The target was the alkyl hydroperoxide reductase subunit C/thiol specific antioxidant domain-containing protein from a Marinimicrobia bacterium.

Target sequence: MSQALAKAHIMIVITIKATWCSVCRQHLLRIKEQLGDFEKCNVSFLVLSPGSNESVQEVKFNTDFPFPFIPDQNFSIAKKLDLILSLEEIMPAIVILNEDLSIKWMREGRNVLNFGDADLKEYLGCENWI

Starting antibody Fv, with heavy (H:) and light (L:) chains each numbered sequentially: VH: EVQLVESGGGLVQPGKSLKLSCEASGFDIDSAMMHWVRQAPGRGLESVAYIIGDGGSIKYADAVKGRFTVSRDNAKNLLFLQMNILKSEDTAMYYCARLRSSKSYWGQGTMVTVSS VL: DIQMTQSPSSLPASLGDRVTINCQASQDIGDLLNWYQQKPGKAPKLLIYYADKLADGVPSRFSGSGSGRDSSFTISSLESEDIGSYYCQQFYLSFFTFGPGTKLEIK

Predicted starting complex, target first:
């Protein structure tokens, strides 16, 4: 079998700043457009967001992003990742976790010119990137 | 290395305007939560405004609301504070800061003196 | 907005003293509180985050504690380089606010 088939499953956490963040929604849509590329790397995604279950599910609905969304209402996960800005907002980031849930790689921040997805692809090093 | 460098301070008459600049290096301001914090001579620290890059969240202290405007030039990594209708109470050292729970980066400050 | 208060406002102390500064918030802020040191003529420097965690490179003689409305900051044995002003700061709401400061002086 190829080395790609032997590769361990990789969990990628996308944090969004807040449920009202339009750039965060654009980021999810941009990753969604690239899911064919990411499937070659045996990865899955998880979205972490402050806010209520209802407002977080609204983001999932509006983006149709096909992975689980976790409302981190008490900020327990964001605090462990050191991503709290305030009770209202967390630092947007891309996080790769090891199987024991320790941080393998993290890229903080994004903007309309750099969503961090190119950095993620470079780190993953999948042979199928074009 | 993270650095923040403010400029644009000076002596100005009440009712006039002044624009402060902050040049950031070592990180991109467009994805950060950036702050203007001021300190009147011999006084404590007072938050003036913040801006969060990727969502457009902006907030001002009540004392400056309607008179001050924060903005940024993401391509040049610059943060600005436009100060209109200046009052003597606005006299202070103005700091540009990136404040985060586990990390804090401050510039050296730029002095604004509002005096007739 | 969340109002922050500090006591004492001025604190003369001797080298080697244990120094404690108190901070109160106008509402419950959990442990979303920082402590800053500002030496004369310098910008503030982060010492403590999340009420009780030391920032990188900060000596272990500094510590913090507290949750809810009440927090404290302690220097276990005062050194001459510790002269300056100390500020608590809440980050429970996105509009951060600072305590009025405590000026620490060698007597």
């Amino acid at each position: 079998m190829s080395q790609a088939l032997a590769k361990a499953h990789i969990m990628i956490v996308i944090t969004i700043k807040a449920t009202w963040c339009s750039v965060c929604r654009q980021h999810l849509l941009r990753i969604k457009e690239q899911l064919g590329d990411f499937e070659k790397c045996n990865v899955s995604f998880l979205v972490l967001s402050p806010g209520s279950n209802e407002s977080v599910q609204e983001v999932k609905f509006n983006t149709d992003f096909p992975f689980p969304f976790i409302p981190d209402q008490n900020f327990s996960i964001a605090k462990k990742l050191d991503l709290i800005l305030s009770l209202e907002e967390i630092m947007p980031a891309i996080v790769i976790l090891n199987e024991d849930l320790s941080i393998k790689w993290m890229r903080e921040g994004r903007n309309v010119l750099n969503f961090g997805d190119a950095d993620l692809k470079e780190y993953l090093g999948c042979e199928n990137w074009i | 290395e993270v650095q923040l460098v403010e400029s644009g301070g000076g002596l100005v008459q009440p009712g006039k305007s002044l624009k402060l600049s902050c040049e950031a290096s070592g990180f991109d301001i467009d994805s950060a939560m950036m702050h203007w914090v001021r300190q009147a001579p011999g006084r404590g620290l007072e938050s003036v405004a913040y801006i969060i890059g990727d969502g457009g969240s902006i907030k001002y202290a009540d004392a400056v609301k309607g008179r001050f405007t924060v903005s940024r030039d993401n391509a040049k990594n610059l943060l600005f504070l436009q100060m209109n209708i200046l009052k003597s109470e606005d006299t202070a050292m103005y700091y540009c800061a990136r404040l985060r729970s586990s990390k804090s980066y401050w510039g050296q400050g730029t002095m604004v003196t509002v005096s007739s | 907005d969340i109002q922050m208060t500090q006591s004492p406002s001025s604190l003369p102390a001797s080298l080697g003293d244990r120094v404690t500064i108190n901070c109160q918030a106008s509402q419950d802020i959990g442990d979303l509180l920082n402590w800053y040191q500002q030496k004369p003529g310098k910008a503030p420097k982060l010492l403590i985050y999340y009420a009780d965690k030391l920032a990188d490179g900060v000596p272990s003689r500094f510590s913090g504690s507290g949750s809810g409305r009440d927090s404290s900051f302690t220097i276990s044995s005062l050194e001459s380089e510790d002269i300056g002003s100390y500020y608590c700061q809440q980050f429970y709401l996105s509009f951060f606010t600072f305590g009025p400061g405590t000026k620490l002086e060698i007597k």

All structures and binding effects described here were computed, not measured.

The first candidate changed H:Gly55 to Met and L:Ser94 to Ala. The glycine had no stable contact, while the serine hydrogen-bonded to the target's Ser86, Glu88 and Glu89. The changes rendered the binder far less potent in the prediction. Its position on the target became uncertain, so new contacts could not be read. Alanine lacks serine's hydroxyl, but either change could have been responsible.

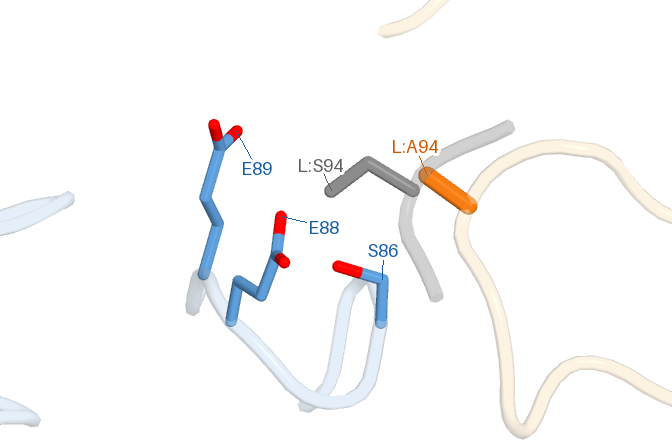
L:Ser94 to Ala near target Ser86, Glu88 and Glu89, with old side chains gray, new ones orange and target residues blue. Only one of the repeated predictions is pictured each time, with dashes for its possible hydrogen bonds; a bond that most other predictions lack is treated as absent in the text.

Next came H:Gly56 to Pro and L:Tyr50 to Arg. The glycine grazed the target's Lys17, and the tyrosine lay against its Lys79 and Ile84. After these changes, predicted affinity was far lower than for the current lead, still the starting design. No reliable binding geometry emerged. Arginine may have been repelled by Lys79, and proline may have strained CDR-H2.

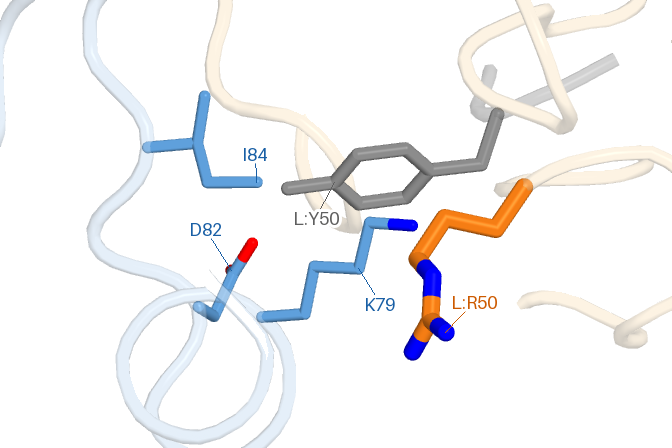
L:Tyr50 to Arg beside target Lys79, Asp82 and Ile84.

Another candidate paired L:Phe91 to Met with L:Ser94 to Glu, replacing a ring that rested on the target's Ile84 and the serine bonded to its 86–89 loop. Carrying both, the binder was greatly impaired in modelled binding relative to the current lead. Its placement was unresolved, though a glutamate near the target's Glu88 and Glu89 would plausibly be repelled.

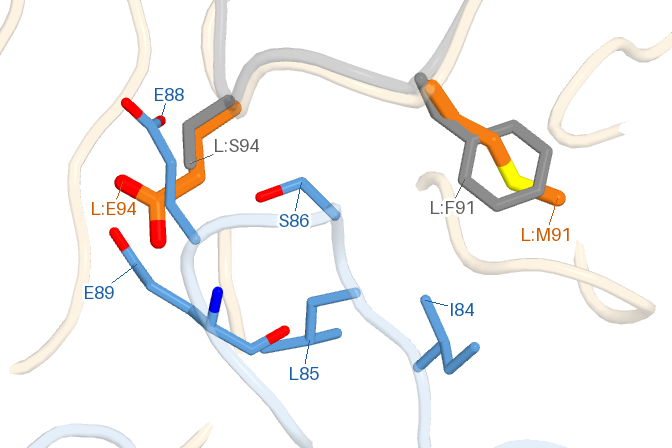
L:Ser94 to Glu and L:Phe91 to Met, overlaid on the earlier pose near target Ile84, Ser86, Glu88 and Glu89.

Consider L:Tyr50 to Trp with L:Phe91 to Leu, which altered two aromatic residues touching the target's Ile84. Relative to the current lead, computed affinity was sharply lowered. The complex was too uncertain to inspect. Both replacements were hydrophobic, so shape may have mattered more than oiliness here.

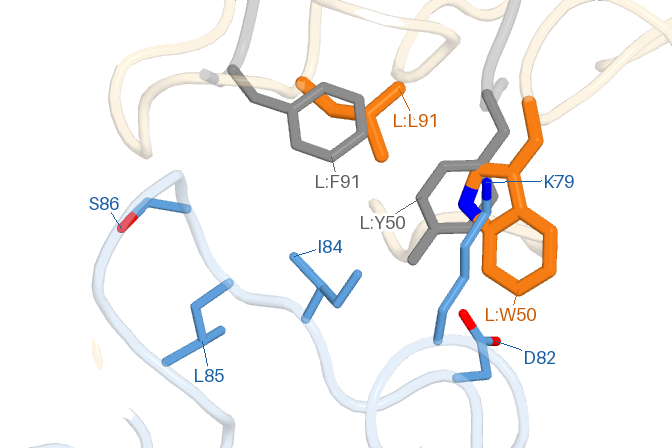
L:Tyr50 to Trp and L:Phe91 to Leu around target Lys79, Ile84 and Leu85.

H:Asp30 to Glu was combined with L:Tyr92 to Phe. The aspartate hydrogen-bonded to the target's Asn111, and the tyrosine met its Leu87 through packing and a backbone-to-backbone hydrogen bond. This variant was expected to bind more weakly than the current lead. No dependable structure explained why. Phenylalanine can make the same backbone bond, which cast some suspicion on glutamate's extra length.

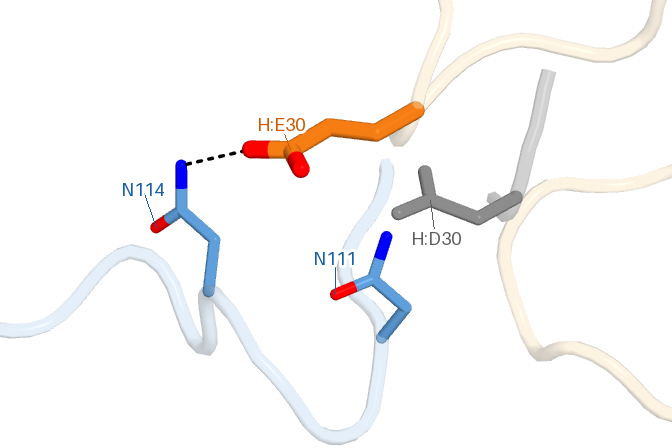
H:Asp30 to Glu near target Asn111 and Asn114.

The following candidate took H:Ser57 to Leu and L:Leu32 to Tyr. The old residues only brushed the target, at Glu89 and Leu87 respectively. When these changes went into the binder, predicted affinity fell steeply. The model could not place it firmly. Both side chains grew, perhaps beyond the room available.

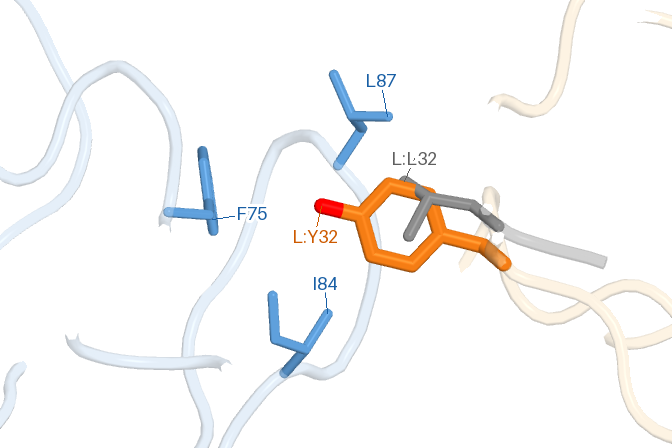
L:Leu32 to Tyr among target Phe75, Ile84 and Leu87.

L:Phe91 to Lys and L:Leu93 to Asp put charges into CDR-L3, where the phenylalanine contacted the target's Ile84 and the leucine skimmed its Ser86 and Glu88. The pair rendered the binder much less potent by prediction, with no clear docking arrangement. Burying lysine against isoleucine, or bringing aspartate toward Glu88, could each have been costly.

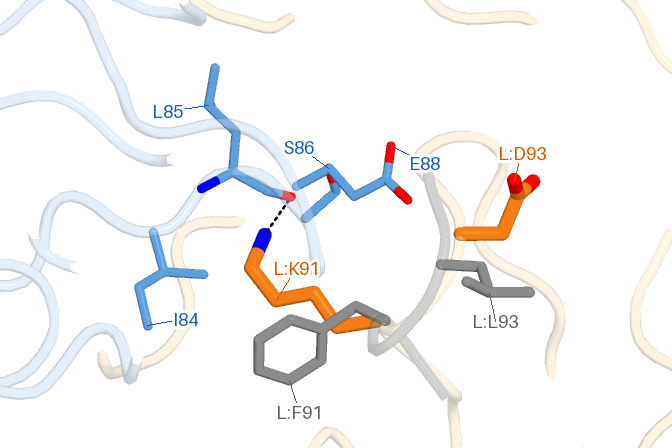
L:Phe91 to Lys and L:Leu93 to Asp near target Ile84, Ser86 and Glu88.

H:Arg98 to Pro came with L:Tyr50 to His. The arginine had marginal contact with the target's Glu108, and the tyrosine covered its Lys79 and Ile84. Afterward, computed affinity was much lower than the current lead's, and the interface was undefined. Proline may have distorted the base of CDR-H3, while histidine offered a smaller, more polar packing surface.

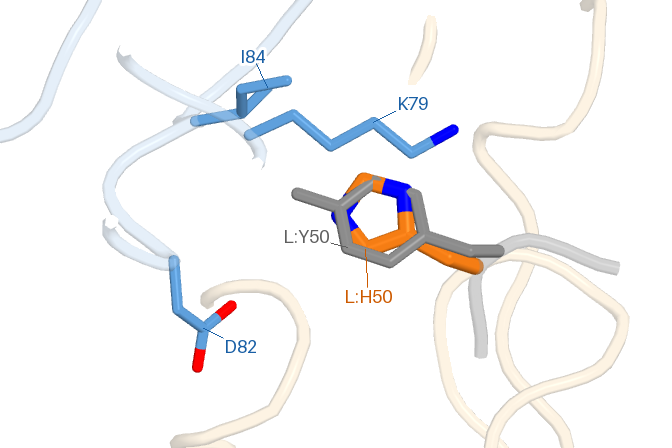
L:Tyr50 to His beside target Lys79, Asp82 and Ile84.

H:Asp54 to Ala was then tried with L:Ser94 to Ala. The aspartate formed a salt bridge with the target's Lys17, and the serine bonded to its Ser86, Glu88 and Glu89. Carrying two alanines, the binder was severely impaired in predicted binding. Its contacts could not be trusted, but alanine could not have kept the salt bridge.

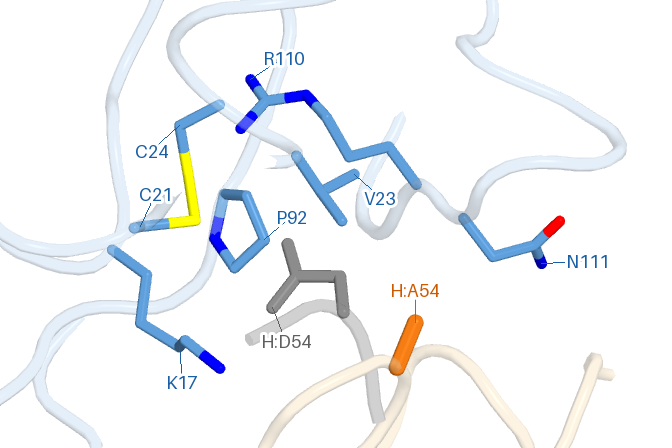
H:Asp54 to Ala near target Lys17, Arg110 and Asn111.

Consider the same two polar contacts altered by H:Asp54 to Leu and L:Ser94 to Tyr. Relative to the current lead, modelled affinity was greatly lowered. Again no credible complex formed. Leucine left the target's Lys17 without its charged partner, and tyrosine may have been too bulky for its site.

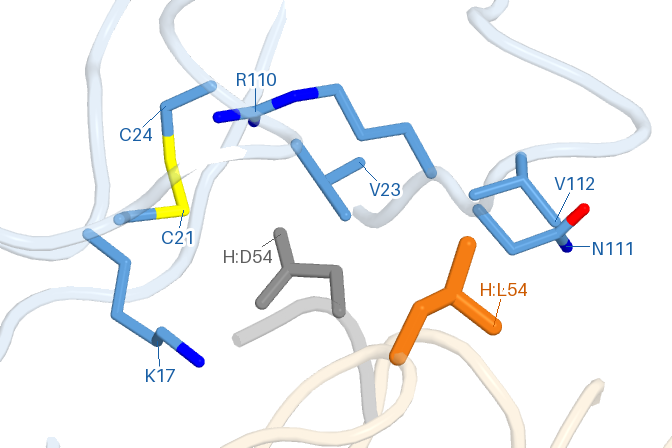
H:Asp54 to Leu, superimposed on the earlier pose near target Lys17, Arg110 and Asn111.

H:Asp54 to Asn with H:Gly55 to Ala altered the partner of the target's Lys17 and the noncontacting glycine next door. The variant was predicted to bind more weakly than the current lead, and its orientation was doubtful. Asparagine keeps aspartate's shape without its charge. All three replacements at H:54 had removed that charge, suggesting it mattered, though none was tested alone.

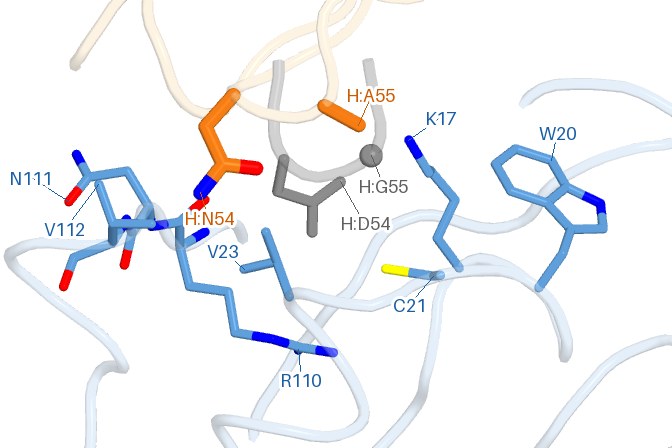
H:Asp54 to Asn and H:Gly55 to Ala near target Lys17, Arg110 and Asn111.

H:Gly55 to Leu accompanied H:Arg100 to Ser. Whereas the glycine had no lasting contact, the arginine formed salt bridges with the target's Asp82 and Glu108 and bonded to the Asp82 backbone. With these changes in place, expected affinity fell dramatically. No convincing pose remained, plausibly because serine is too short and uncharged to bridge two acids.

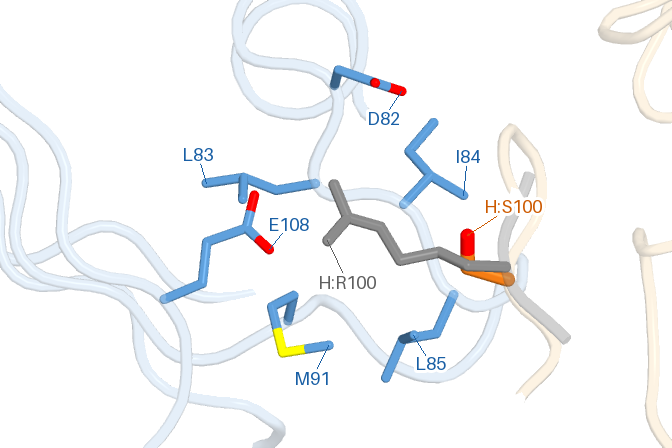
H:Arg100 to Ser, laid onto the earlier pose near target Asp82, Met91 and Glu108.

H:Gly55 to Asp and L:Gly30 to Arg replaced two glycines, neither of which touched the target consistently. They rendered the binder far more potent in the prediction, and this candidate became the current lead. L:Arg30 hydrogen-bonded to the backbone of the target's Asn74, while H:Asp55 made no persistent contact. Elsewhere, H:Lys103 gained a salt bridge to target Glu108, and L:Leu32 settled against target Leu87. Arginine's reach may have extended the interface, and aspartate may have suited the basic region around Lys17, but their contributions could not be separated.

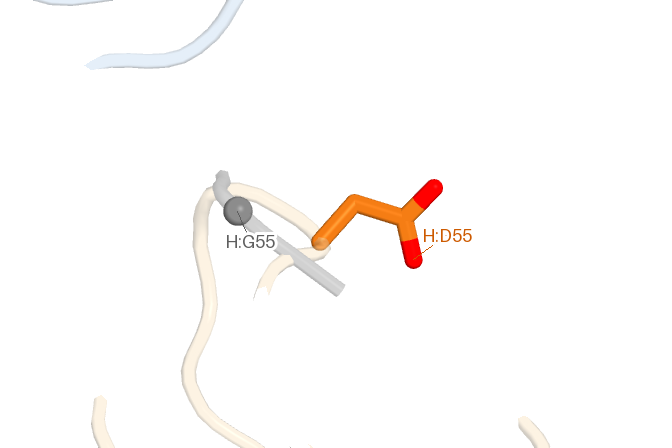
H:Gly55 to Asp, with the old binder laid onto the new pose and no target residue near enough to draw.

On this background came L:Tyr92 to Ala and L:Ser94 to Leu. The tyrosine held the target's Leu87 by packing and a backbone bond, and the serine now bonded to its Ser86 and Glu88. After the changes, predicted affinity was higher, and both were carried forward. L:Ala92 kept both Leu87 interactions, so the ring appeared dispensable. L:Leu94 traded hydrogen bonds for packing against target Leu85 and Ser86.

Neighbors shifted too. L:Leu32 gained target Ile84 and Ser86, and H:Asp30 added a backbone bond to target Asn111, while H:Met33, H:Ile52 and L:Phe91 lost their packing on target Leu85, Glu89 and Ile84, respectively. The serine's bonds were evidently not essential in this setting. Leucine may have fitted the hydrophobic surface better than Ala, Glu or Tyr, although those had been tried with other partner changes on the starting design.

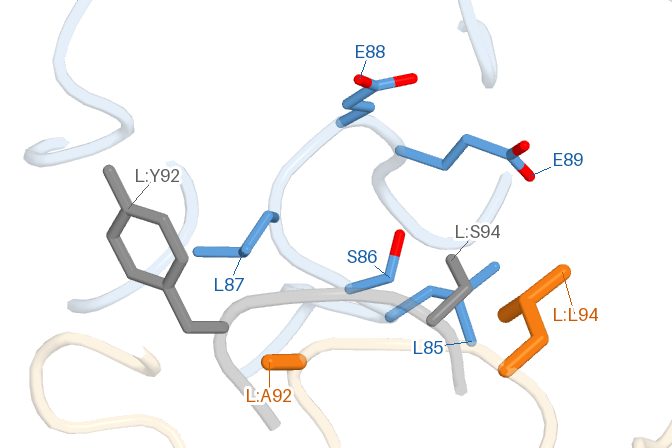
L:Ser94 to Leu and L:Tyr92 to Ala along target Leu85, Ser86, Leu87 and Glu88.

The next candidate made H:Arg100 to Leu and L:Tyr50 to Phe. The arginine bridged the target's Asp82 and Glu108 and touched its Met91. The tyrosine packed against target Lys79, Asp82 and Ile84, hydrogen-bonding to Asp82 and the Ile84 backbone. Carrying these changes, the binder was heavily impaired in computed binding relative to the current lead. It had no well-defined position, probably reflecting the lost charge, the lost hydroxyl or both.

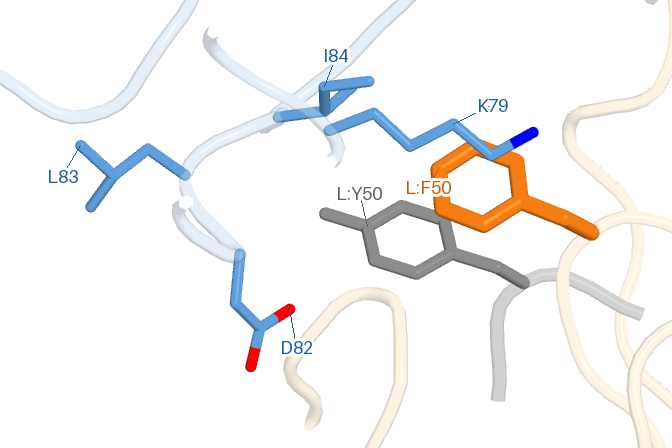
L:Tyr50 to Phe beside target Lys79, Asp82 and Ile84.

Consider H:Ser31 to Val with H:Ser101 to Gly. The first serine lay against the target's Gly109 and Arg110, and the second hydrogen-bonded to its Asp82. Relative to the current lead, predicted affinity was raised, making this the new lead. H:Val31 kept both contacts and added target Asn114. H:Gly101 hardly reached Asp82, but H:Ser102 gained a backbone bond to it, and H:Arg100 picked up target Leu83. Valine may have filled space better, or glycine may have let CDR-H3 settle closer.

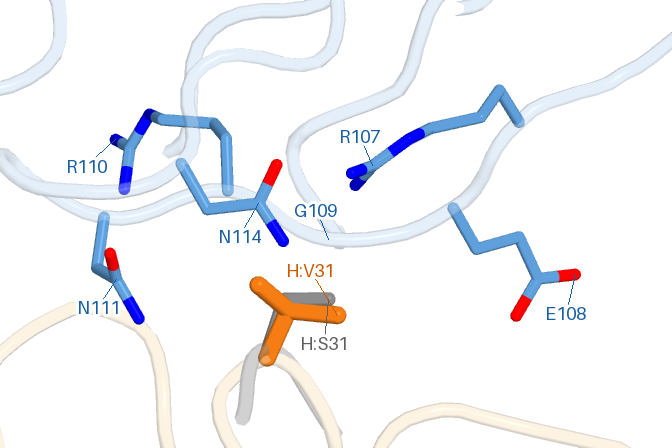
H:Ser31 to Val near target Gly109, Arg110 and Asn114.

L:Asp28 to Glu was paired with L:Leu32 to Val. The aspartate glanced off the target's Leu87, while the leucine contacted its Ile84, Ser86 and Leu87. The variant was expected to bind about on par with the current lead and was not kept. L:Glu28 stayed peripheral, and L:Val32 retained Ile84 and Leu87 but not Ser86. The H:Arg100 salt bridge to target Asp82 and the L:Tyr50 bond to the target's Ile84 backbone also disappeared. The contacts did not explain why those losses mattered so little.

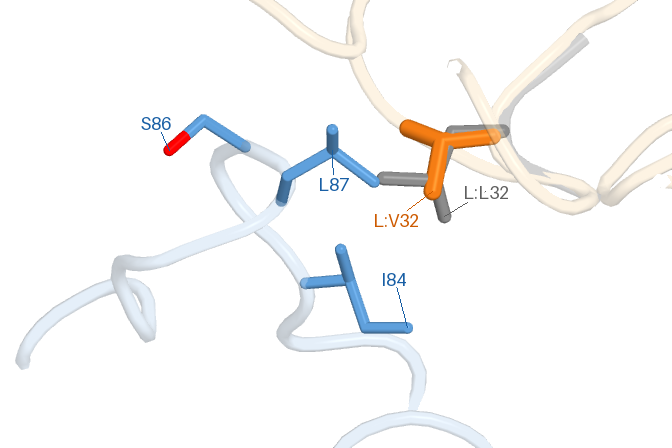
L:Leu32 to Val near target Ile84, Ser86 and Leu87.

The best design therefore carried H:Ser31 to Val, H:Gly55 to Asp, H:Ser101 to Gly, L:Gly30 to Arg, L:Tyr92 to Ala and L:Ser94 to Leu. It was predicted to bind far better than the start, with a confidently modelled interface.

Final sequence: VH: EVQLVESGGGLVQPGKSLKLSCEASGFDIDVAMMHWVRQAPGRGLESVAYIIGDDGSIKYADAVKGRFTVSRDNAKNLLFLQMNILKSEDTAMYYCARLRGSKSYWGQGTMVTVSS VL: DIQMTQSPSSLPASLGDRVTINCQASQDIRDLLNWYQQKPGKAPKLLIYYADKLADGVPSRFSGSGSGRDSSFTISSLESEDIGSYYCQQFALLFFTFGPGTKLEIK

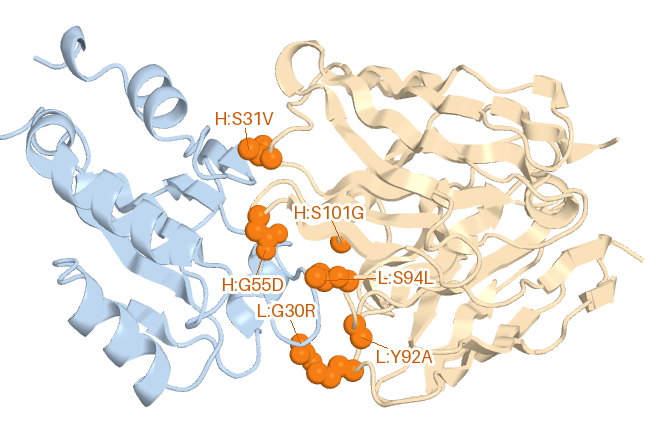
The final complex, with the target pale blue, the binder pale orange and side chains differing from the start as orange spheres.

The predictions favored matching each charged region of this target with its opposite. In the final model, H:Arg100 bridged the target's Asp82 and Glu108, with H:Arg98 and H:Lys103 also engaging Glu108 and H:Ser102 bonding to Asp82. Acidic H:Asp54 paired with target Lys17 and Arg110, H:Asp55 now reached Lys17, and L:Asp31 met target Lys79. Nearby, H:Asp30 bonded to target Asn111 and Asn114, while compact H:Val31 packed against Gly109, Arg110 and Asn114.

Along the target's Ile84 to Leu87 stretch, the predictions favored aliphatic packing and backbone hydrogen bonds, supplied by L:Leu32, L:Leu94 and small L:Ala92. L:Tyr50 offered both a ring and a hydroxyl beside target Lys79, Asp82 and Ile84. Long L:Arg30 ended up against target Phe75 and Leu87, bonding to the latter's backbone.

They disfavored candidates that removed the charge at H:54 or H:100, replaced L:Tyr50 or L:Phe91, introduced proline into the heavy-chain loops, or placed acids near the target's Glu88. Because every change came in a pair, these preferences remained inferences, best supported where several different replacements pointed the same way.